# Mutating a nanobody against a bacterial DUF5615 protein

Our target was a bacterial protein containing a DUF5615 domain, and the sequence used may be just one domain of it. The site lay along a helix and its neighbouring strands and loops. The binder was a nanobody, numbered here sequentially along its chain. Nothing was measured experimentally: every structure and binding effect was a computational prediction.

Target sequence: MLALYLDEDSMDQSLVAALRARGVDVITATEAGMLGRSDSEQLDYATGQGRMLYTFNRGDFYRLHTQYLTEGKSHRGIILAPQQRYSIGEQLRQILDLISVKTIEQMENNVEFIKG

Starting nanobody: QVQLVESGGGLVRPGGSLRLSCAASGSTSGIAEMGWYRQAPGKQRELVARILITGVTNYADSVKGRFTISRDNAKNAVYLQMNSLKPEDTAVYYCNAAVLGPDIGEYWGQGTQVTVSS

Predicted complex (target, then binder):
């Protein structure tokens, strides 16, 4: 099963608890000691842990993704979600649907947009 | 909002060639990446090739050396030249664009069928 890293803005306590109750392996920026770290430091941390990064900061992380492709640098996948569009229950369902159909290979060096 | 329209699919014999085209229209100034994905019956959609606005390209291993992605920035179009086609290349091919700015998101065309059969 794909493992997640949730950045500072996406690590809602109710979402984290719901994901873990469904058996999803989740670590948050707080738990990882990554609060206040740059986007690239967080992506590199998640990558080193074998984790996809889940974020509401779609623009900045998409640009970072394209920079990594240009530089030949790798990551384990980024999930780009809209902030304030979904309830916690809907966020959970969208994440579970994605991880149920995507493989580690499909997510490596790729982004996935959570759709409205 | 970005609209993507594919063309150029069809039926071809093994070893043949096809050239797919995808034209983007609408709010195209924010396009950061365009690419091609394909989906065969009963399979998941998979990346075939992508090209960043910078010109950097990336290909699936299964098509390297046979397919070439290119773009025409003046026309907001991307092309996929598919050579040495094999039956396993049979799929619906979808154009994709990743957009930044106010219309941030991922946009898809309706797909064009490619069938490689003797």
């Amino acid at each position: 099963m794909l493992a997640l890293y949730l950045d500072e803005d996406s690590m809602d306590q109710s979402l984290v608890a719901a994901l873990r109750a469904r058996g999803v392996d989740v670590i948050t920026a707080t738990e990882a000691g990554m609060l206040g770290r740059s986007d690239s430091e967080q992506l590199d941390y998640a990558t080193g842990q074998g984790r996809m990064l889940y974020t509401f900061n779609r623009g900045d992380f998409y640009r970072l993704h394209t920079q990594y492709l240009t530089e030949g640098k790798s990551h384990r996948g980024i999930i780009l979600a809209p902030q304030q569009r979904y309830s916690i229950g809907e966020q959970l369902r969208q994440i579970l649907d994605l991880i149920s159909v995507k493989t580690i290979e499909q997510m490596e060096n790729n982004v996935e947009f959570i759709k409205g | 909002q970005v609209q993507l329209v594919e063309s150029g699919g069809g039926l071809v014999r093994p070893g043949g060639s096809l050239r797919l085209s995808c034209a983007a229209s609408g709010s195209t100034s924010g396009i950061a990446e365009m690419g091609w994905y394909r989906q065969a019956p009963g399979k998941q959609r998979e990346l075939v090739a992508r090209i960043l606005i910078t010109g950097v390209t990336n290909y699936a291993d299964s098509v390297k050396g046979r397919f070439t992605i290119s773009r025409d920035n003046a026309k907001n179009a991307v092309y996929l030249q598919m050579n040495s086609l094999k039956p396993e290349d049979t799929a619906v091919y979808y154009c994709n664009a990743a957009v930044l700015g106010p219309d941030i998101g991922e946009y898809w065309g309706q797909g064009t069928q490619v069938t490689v059969s003797s």

All mutations were in the binder, and each mutant was compared with the baseline, the best design up to that point.

## Ile104Val

With Ile104Val in CDR3, the binder plausibly bound better, according to the prediction. Isoleucine had rested against target Arg58. Valine kept that contact, added a backbone hydrogen bond to it, and reached Tyr62 and Phe113, perhaps because the smaller side chain settled closer. This became the baseline.

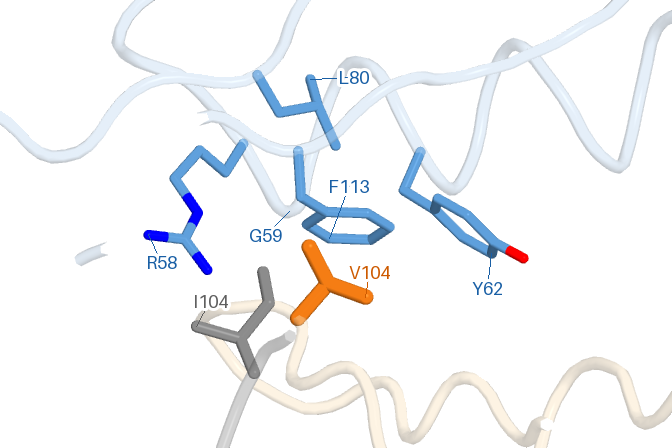
Ile104Val near target Arg58, Tyr62 and Phe113, with the old side chain gray, the new one orange and target residues blue. The close-ups each come from a single predicted structure, whose polar contacts are dashed; a bond that most other predictions lack is treated as absent in the text.

## Ala32Asn and Gly101Arg

Once Ala32Asn and Gly101Arg were made, recognition was predicted to improve. In CDR1, alanine had only grazed target Tyr62, whereas asparagine packed against it and formed a hydrogen bond. In CDR3, position 101 lost its backbone bond to target Arg63. Asparagine seemed the likelier contributor, and both were carried forward.

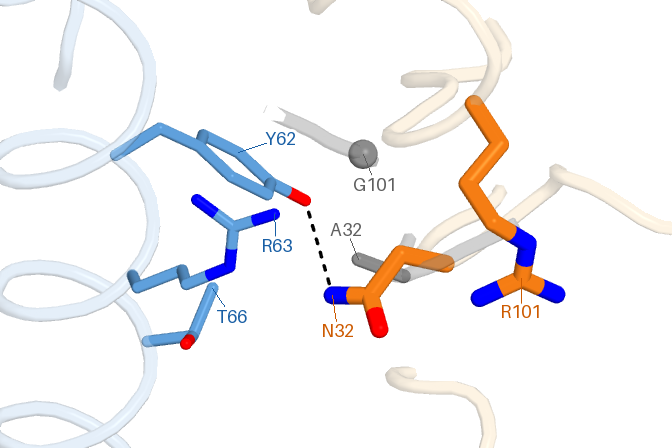
Ala32Asn and Gly101Arg near target Tyr62, Arg63 and Thr66.

## Arg50Lys and Asn58Ser

After Arg50Lys and Asn58Ser in CDR2, predicted binding was reduced. Arginine had lain against target Leu69 and hydrogen-bonded to Asn110 and the Asn109 backbone. Lysine, lacking the broad guanidinium group, bonded to Asn110 and His65 but lost the other contacts. Serine gave up a faint touch on Leu69. We kept the baseline.

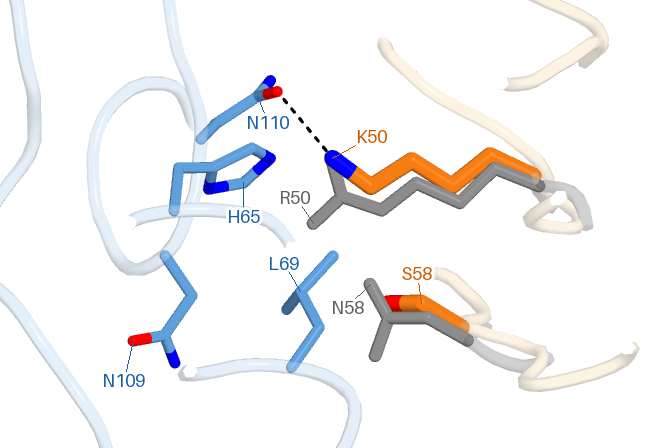
Arg50Lys and Asn58Ser near target His65, Leu69, Asn109 and Asn110.

## Asn32Glu and Val104Ile

As for Asn32Glu with Val104Ile, modelled binding suffered. Glutamate still packed against target Tyr62 but lost the hydrogen bond, while isoleucine, undoing the earlier gain, lost valine's contact with target Gly59. Either could have mattered, and neither was kept.

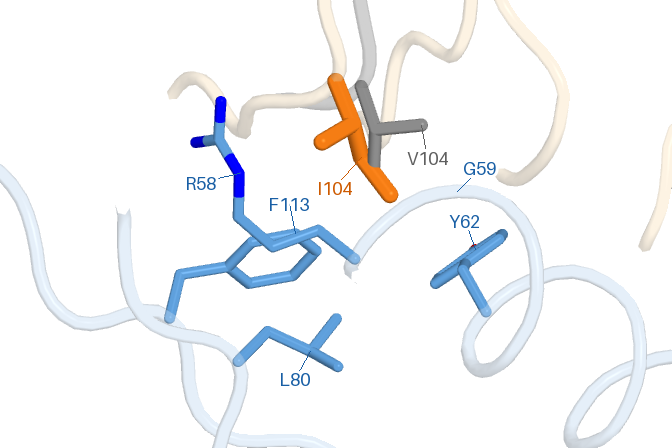
Val104Ile near target Arg58, Gly59, Tyr62 and Phe113.

## Leu52Tyr and Glu106Met

The mutant bearing Leu52Tyr and Glu106Met was predicted to stick far worse than the baseline and was dropped. Tyrosine in CDR2 kept leucine's contacts with target Thr66 and Leu69 and added His65, but the binder shifted, losing contacts at its Arg50 and Val56. The ring may have been too bulky. Methionine in CDR3 retained target Phe113 but lost Lys115.

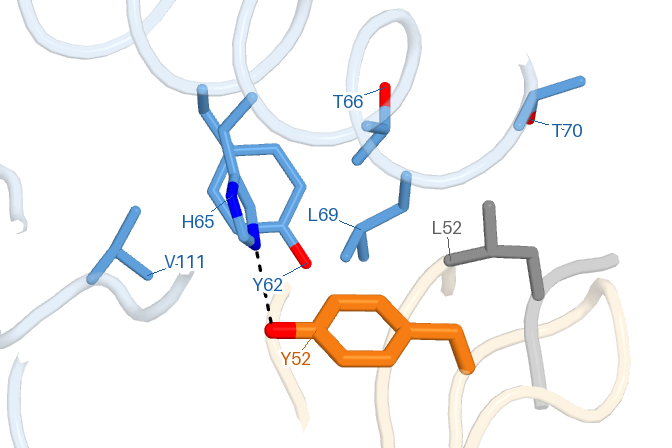
Leu52Tyr near target His65, Thr66 and Leu69.

## Asn32Phe and Glu33Gln

With Asn32Phe and Glu33Gln in place, the binder was expected to bind far worse, and no reliable pose emerged. Both original CDR1 residues had hydrogen-bonded to target Tyr62. Phenylalanine's side chain could not do so, and glutamine removed a charged acceptor, which might explain the loss. The baseline stood.

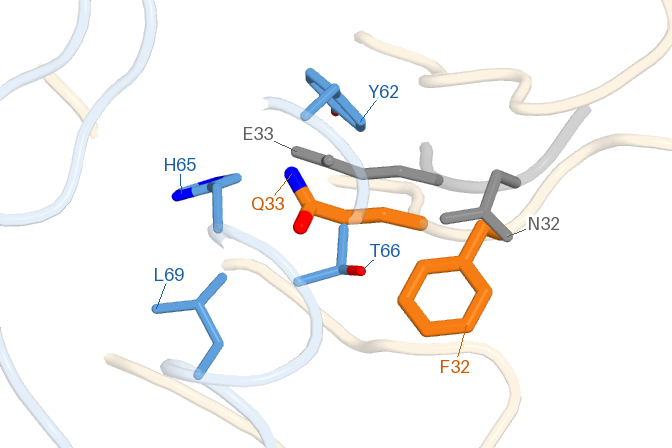
Asn32Phe and Glu33Gln near target Tyr62, His65 and Thr66.

## Glu106Gln

When Glu106Gln was made alone, predicted recognition deteriorated. Glutamine, like methionine before it, stayed against target Phe113 but lost Lys115. Since the size hardly changed, the negative charge near that lysine probably mattered. Glutamate stayed.

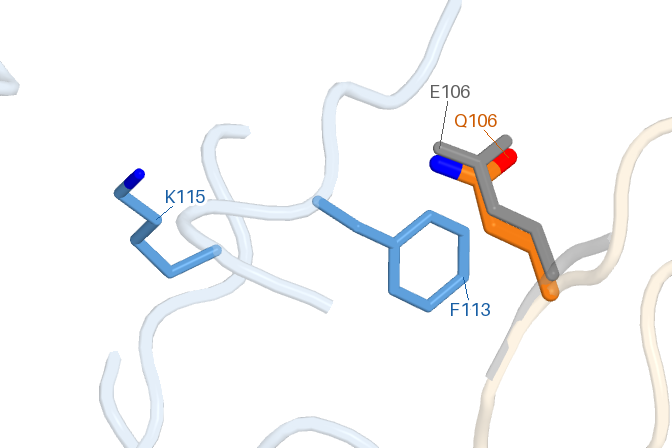
Glu106Gln near target Phe113 and Lys115.

## Asn58Ser

Computed binding after Asn58Ser alone was essentially unchanged, and so the baseline remained. The faint contact with target Leu69 disappeared, and binder Arg50 traded its bond to Asn109 for one to His65. This pointed to Arg50Lys as the cause of the earlier pair's decline.

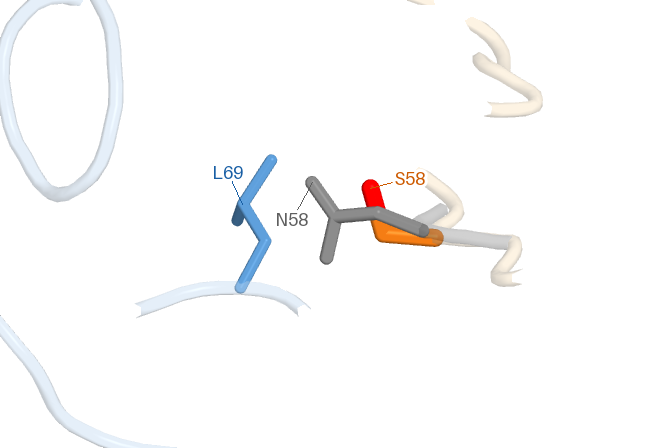
Asn58Ser near target Leu69.

## Val104Asp and Gly105Pro

In the case of Val104Asp with Gly105Pro, predicted binding suffered badly, leaving no trustworthy pose. Valine had nestled among target Arg58, Gly59, Tyr62 and Phe113, and glycine had brushed Phe113. Burying a charge beside aromatic rings could have been costly, as could stiffening CDR3. Both were discarded.

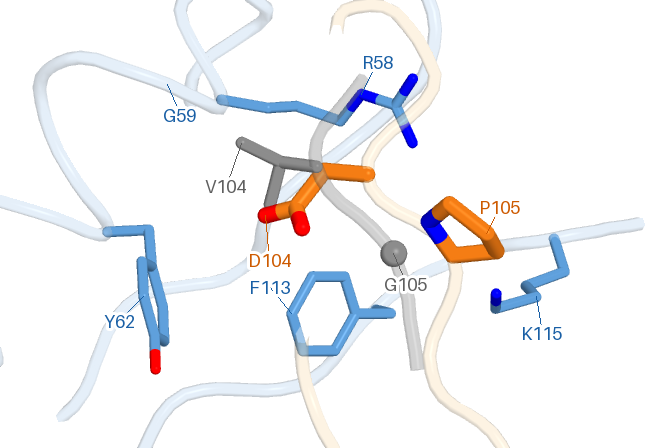
Val104Asp and Gly105Pro, laid onto the earlier design's pose, near target Arg58, Tyr62 and Phe113.

## Ala98Ile and Pro102Asp

The binder carrying Ala98Ile and Pro102Asp in CDR3 was predicted to stick better and became the baseline. Alanine had touched target Tyr62, while isoleucine reached Phe113 too, plausibly filling space between the rings. Position 102 made no lasting contact either way, though an indirect effect remained possible.

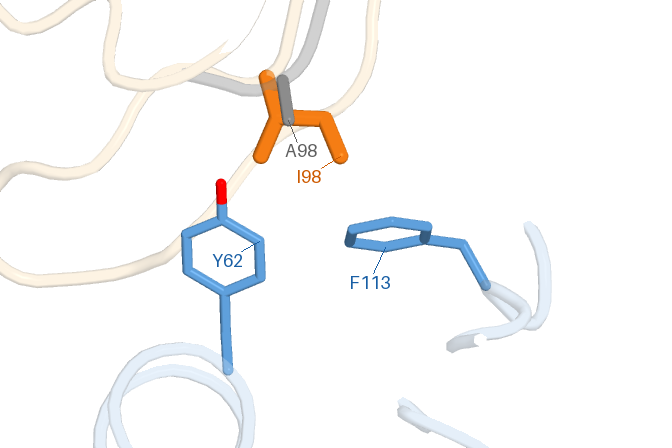
Ala98Ile near target Tyr62 and Phe113.

## Thr54Val and Asn58Ser

With Thr54Val and Asn58Ser in CDR2, the binder plausibly bound better in the model, and both were retained. Valine brushed target Thr70, where threonine had no stable contact, and serine grazed Leu69 as asparagine had. Serine's earlier neutrality hinted at valine, but such light contacts hardly explained the gain.

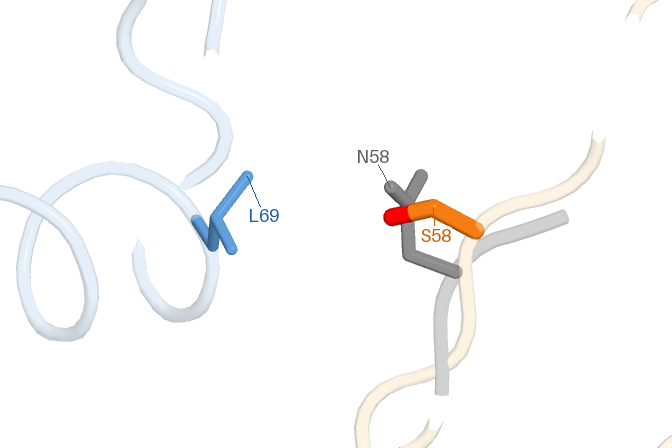
Asn58Ser near target Leu69.

## Leu100Val and Arg101Leu

Once Leu100Val and Arg101Leu were introduced, recognition was expected to deteriorate. Leu100 had spanned target Tyr62 and Arg63, but the shorter valine reached only Tyr62. Arg101 had by then regained the backbone bond to Arg63, which leucine lost. The mutant thus let go of Arg63 at both positions, and we set it aside.

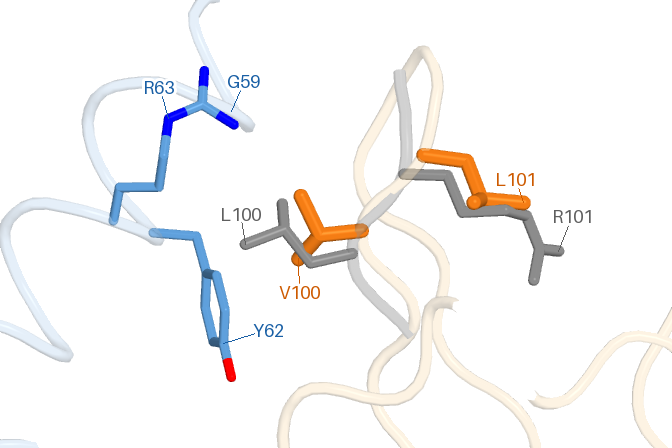
Leu100Val and Arg101Leu near target Gly59, Tyr62 and Arg63.

## Leu52Phe and Asp103Pro

Predicted binding after Leu52Phe and Asp103Pro was greatly reduced, with no dependable pose. Another ring at 52 may have crowded target Thr66 and Leu69, while proline removed the CDR3 aspartate's salt bridge to target Arg58. The effects could not be separated, and the baseline held.

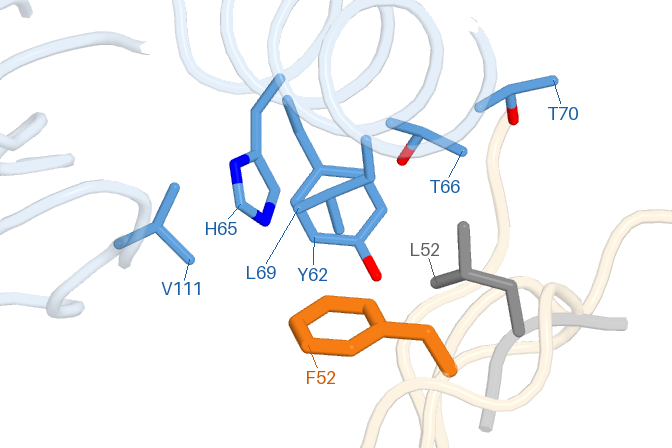
Leu52Phe near target His65, Thr66 and Leu69.

## Leu52Val and Ile98Met

On Leu52Val with Ile98Met, the prediction was that binding suffered. Valine scarcely reached target Thr66 and Leu69, where leucine had packed, whereas methionine preserved the contacts with Tyr62 and Phe113. That suggested too small a side chain at 52, without clearing methionine. Neither was adopted.

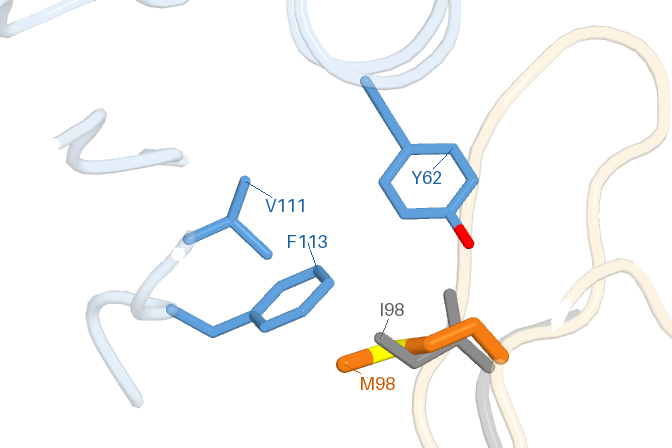
Ile98Met near target Tyr62, Val111 and Phe113.

## Asn32Val and Ile98Val

The mutant bearing Asn32Val and Ile98Val stuck worse than the baseline in the prediction and was dropped. Valine at 32 lost the hydrogen bond to target Tyr62 and only skimmed it. Valine at 98 kept Tyr62 but fell short of Phe113.

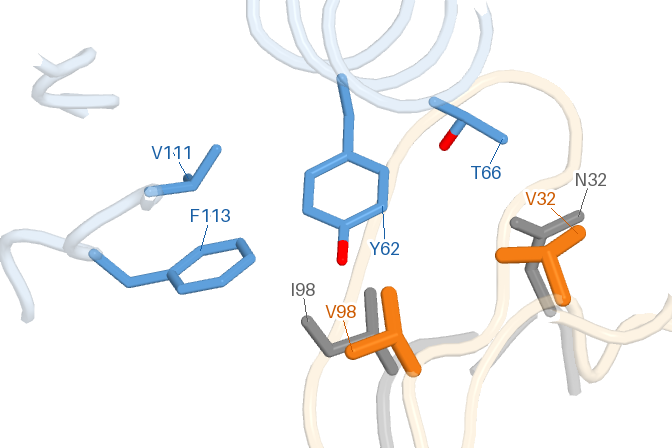
Ile98Val and Asn32Val near target Tyr62, Thr66 and Phe113.

## Ile98Val and Arg101Gln

With Ile98Val and Arg101Gln in place, the binder was predicted to bind about the same, so the baseline stayed. Val98 again missed target Phe113, and glutamine only brushed Arg63, without the backbone bond. Unless the mutations offset each other, both contacts were dispensable, implicating Asn32Val in the previous decline.

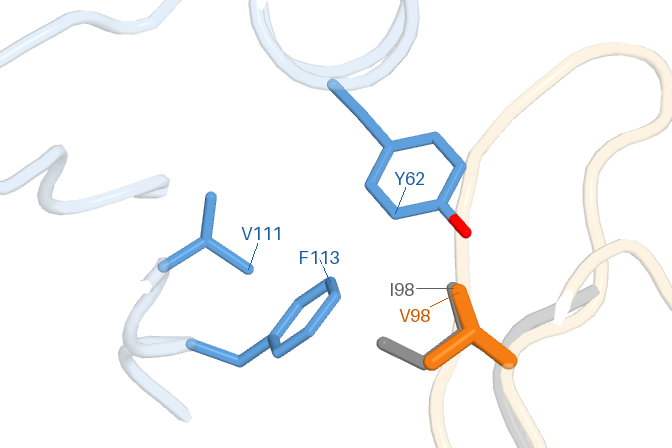
Ile98Val near target Tyr62, Val111 and Phe113.

## Leu100Ile and Val104Pro

When Leu100Ile and Val104Pro were made, modelled recognition deteriorated sharply. Isoleucine lost target Arg63, as did binder Arg101. Proline kept valine's partners and added target Gly59, so the contacts did not fully explain so large a drop, and backbone strain was a possibility. Neither was kept.

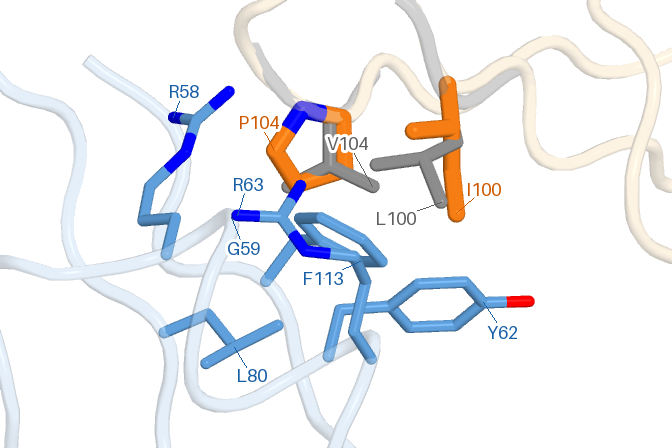
Val104Pro and Leu100Ile near target Arg58, Tyr62, Arg63 and Phe113.

## What the predictions favored

The best design carried Ala32Asn, Thr54Val, Asn58Ser, Ala98Ile, Gly101Arg, Pro102Asp and Ile104Val. It was predicted to bind far better than the start, with a confidently modelled interface.

Final nanobody: QVQLVESGGGLVRPGGSLRLSCAASGSTSGINEMGWYRQAPGKQRELVARILIVGVTSYADSVKGRFTISRDNAKNAVYLQMNSLKPEDTAVYYCNAIVLRDDVGEYWGQGTQVTVSS

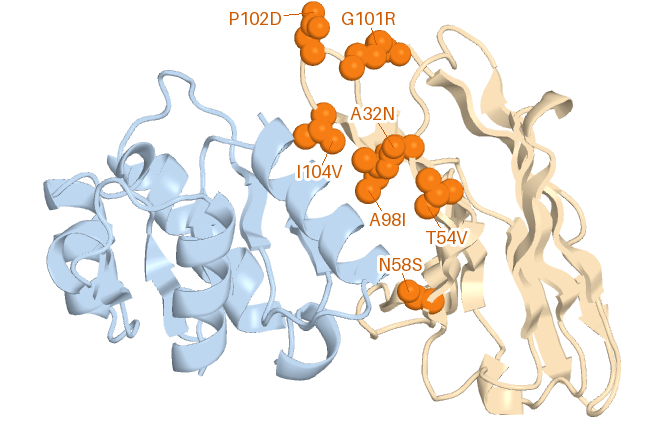
The final complex, with the target pale blue, the binder pale orange and side chains that differ from the start as orange spheres.

Target Tyr62 was the centre of this interface. The predictions favored hydrogen-bonding partners for it at binder Asn32 and Glu33, with aliphatic side chains around it: isoleucine or perhaps valine at 98, leucine at 100 to reach target Arg63 too, and a compact valine at 104 against Arg58 and Phe113.

In CDR2, they favored arginine at 50 for target Leu69 and Asn110, and a medium-sized leucine at 52 for Thr66 and Leu69. Acidic residues suited the target's basic ones, with binder Asp103 pairing with Arg58 and Glu106 preferred near Lys115.

The predictions argued against neutralizing Glu106 or putting lysine at 50. More tentatively, since these came in pairs, they disfavored rings or valine at 52, losing the hydrogen bond at 32, beta-branched residues at 100, a charge at 104, and proline anywhere from 103 to 105.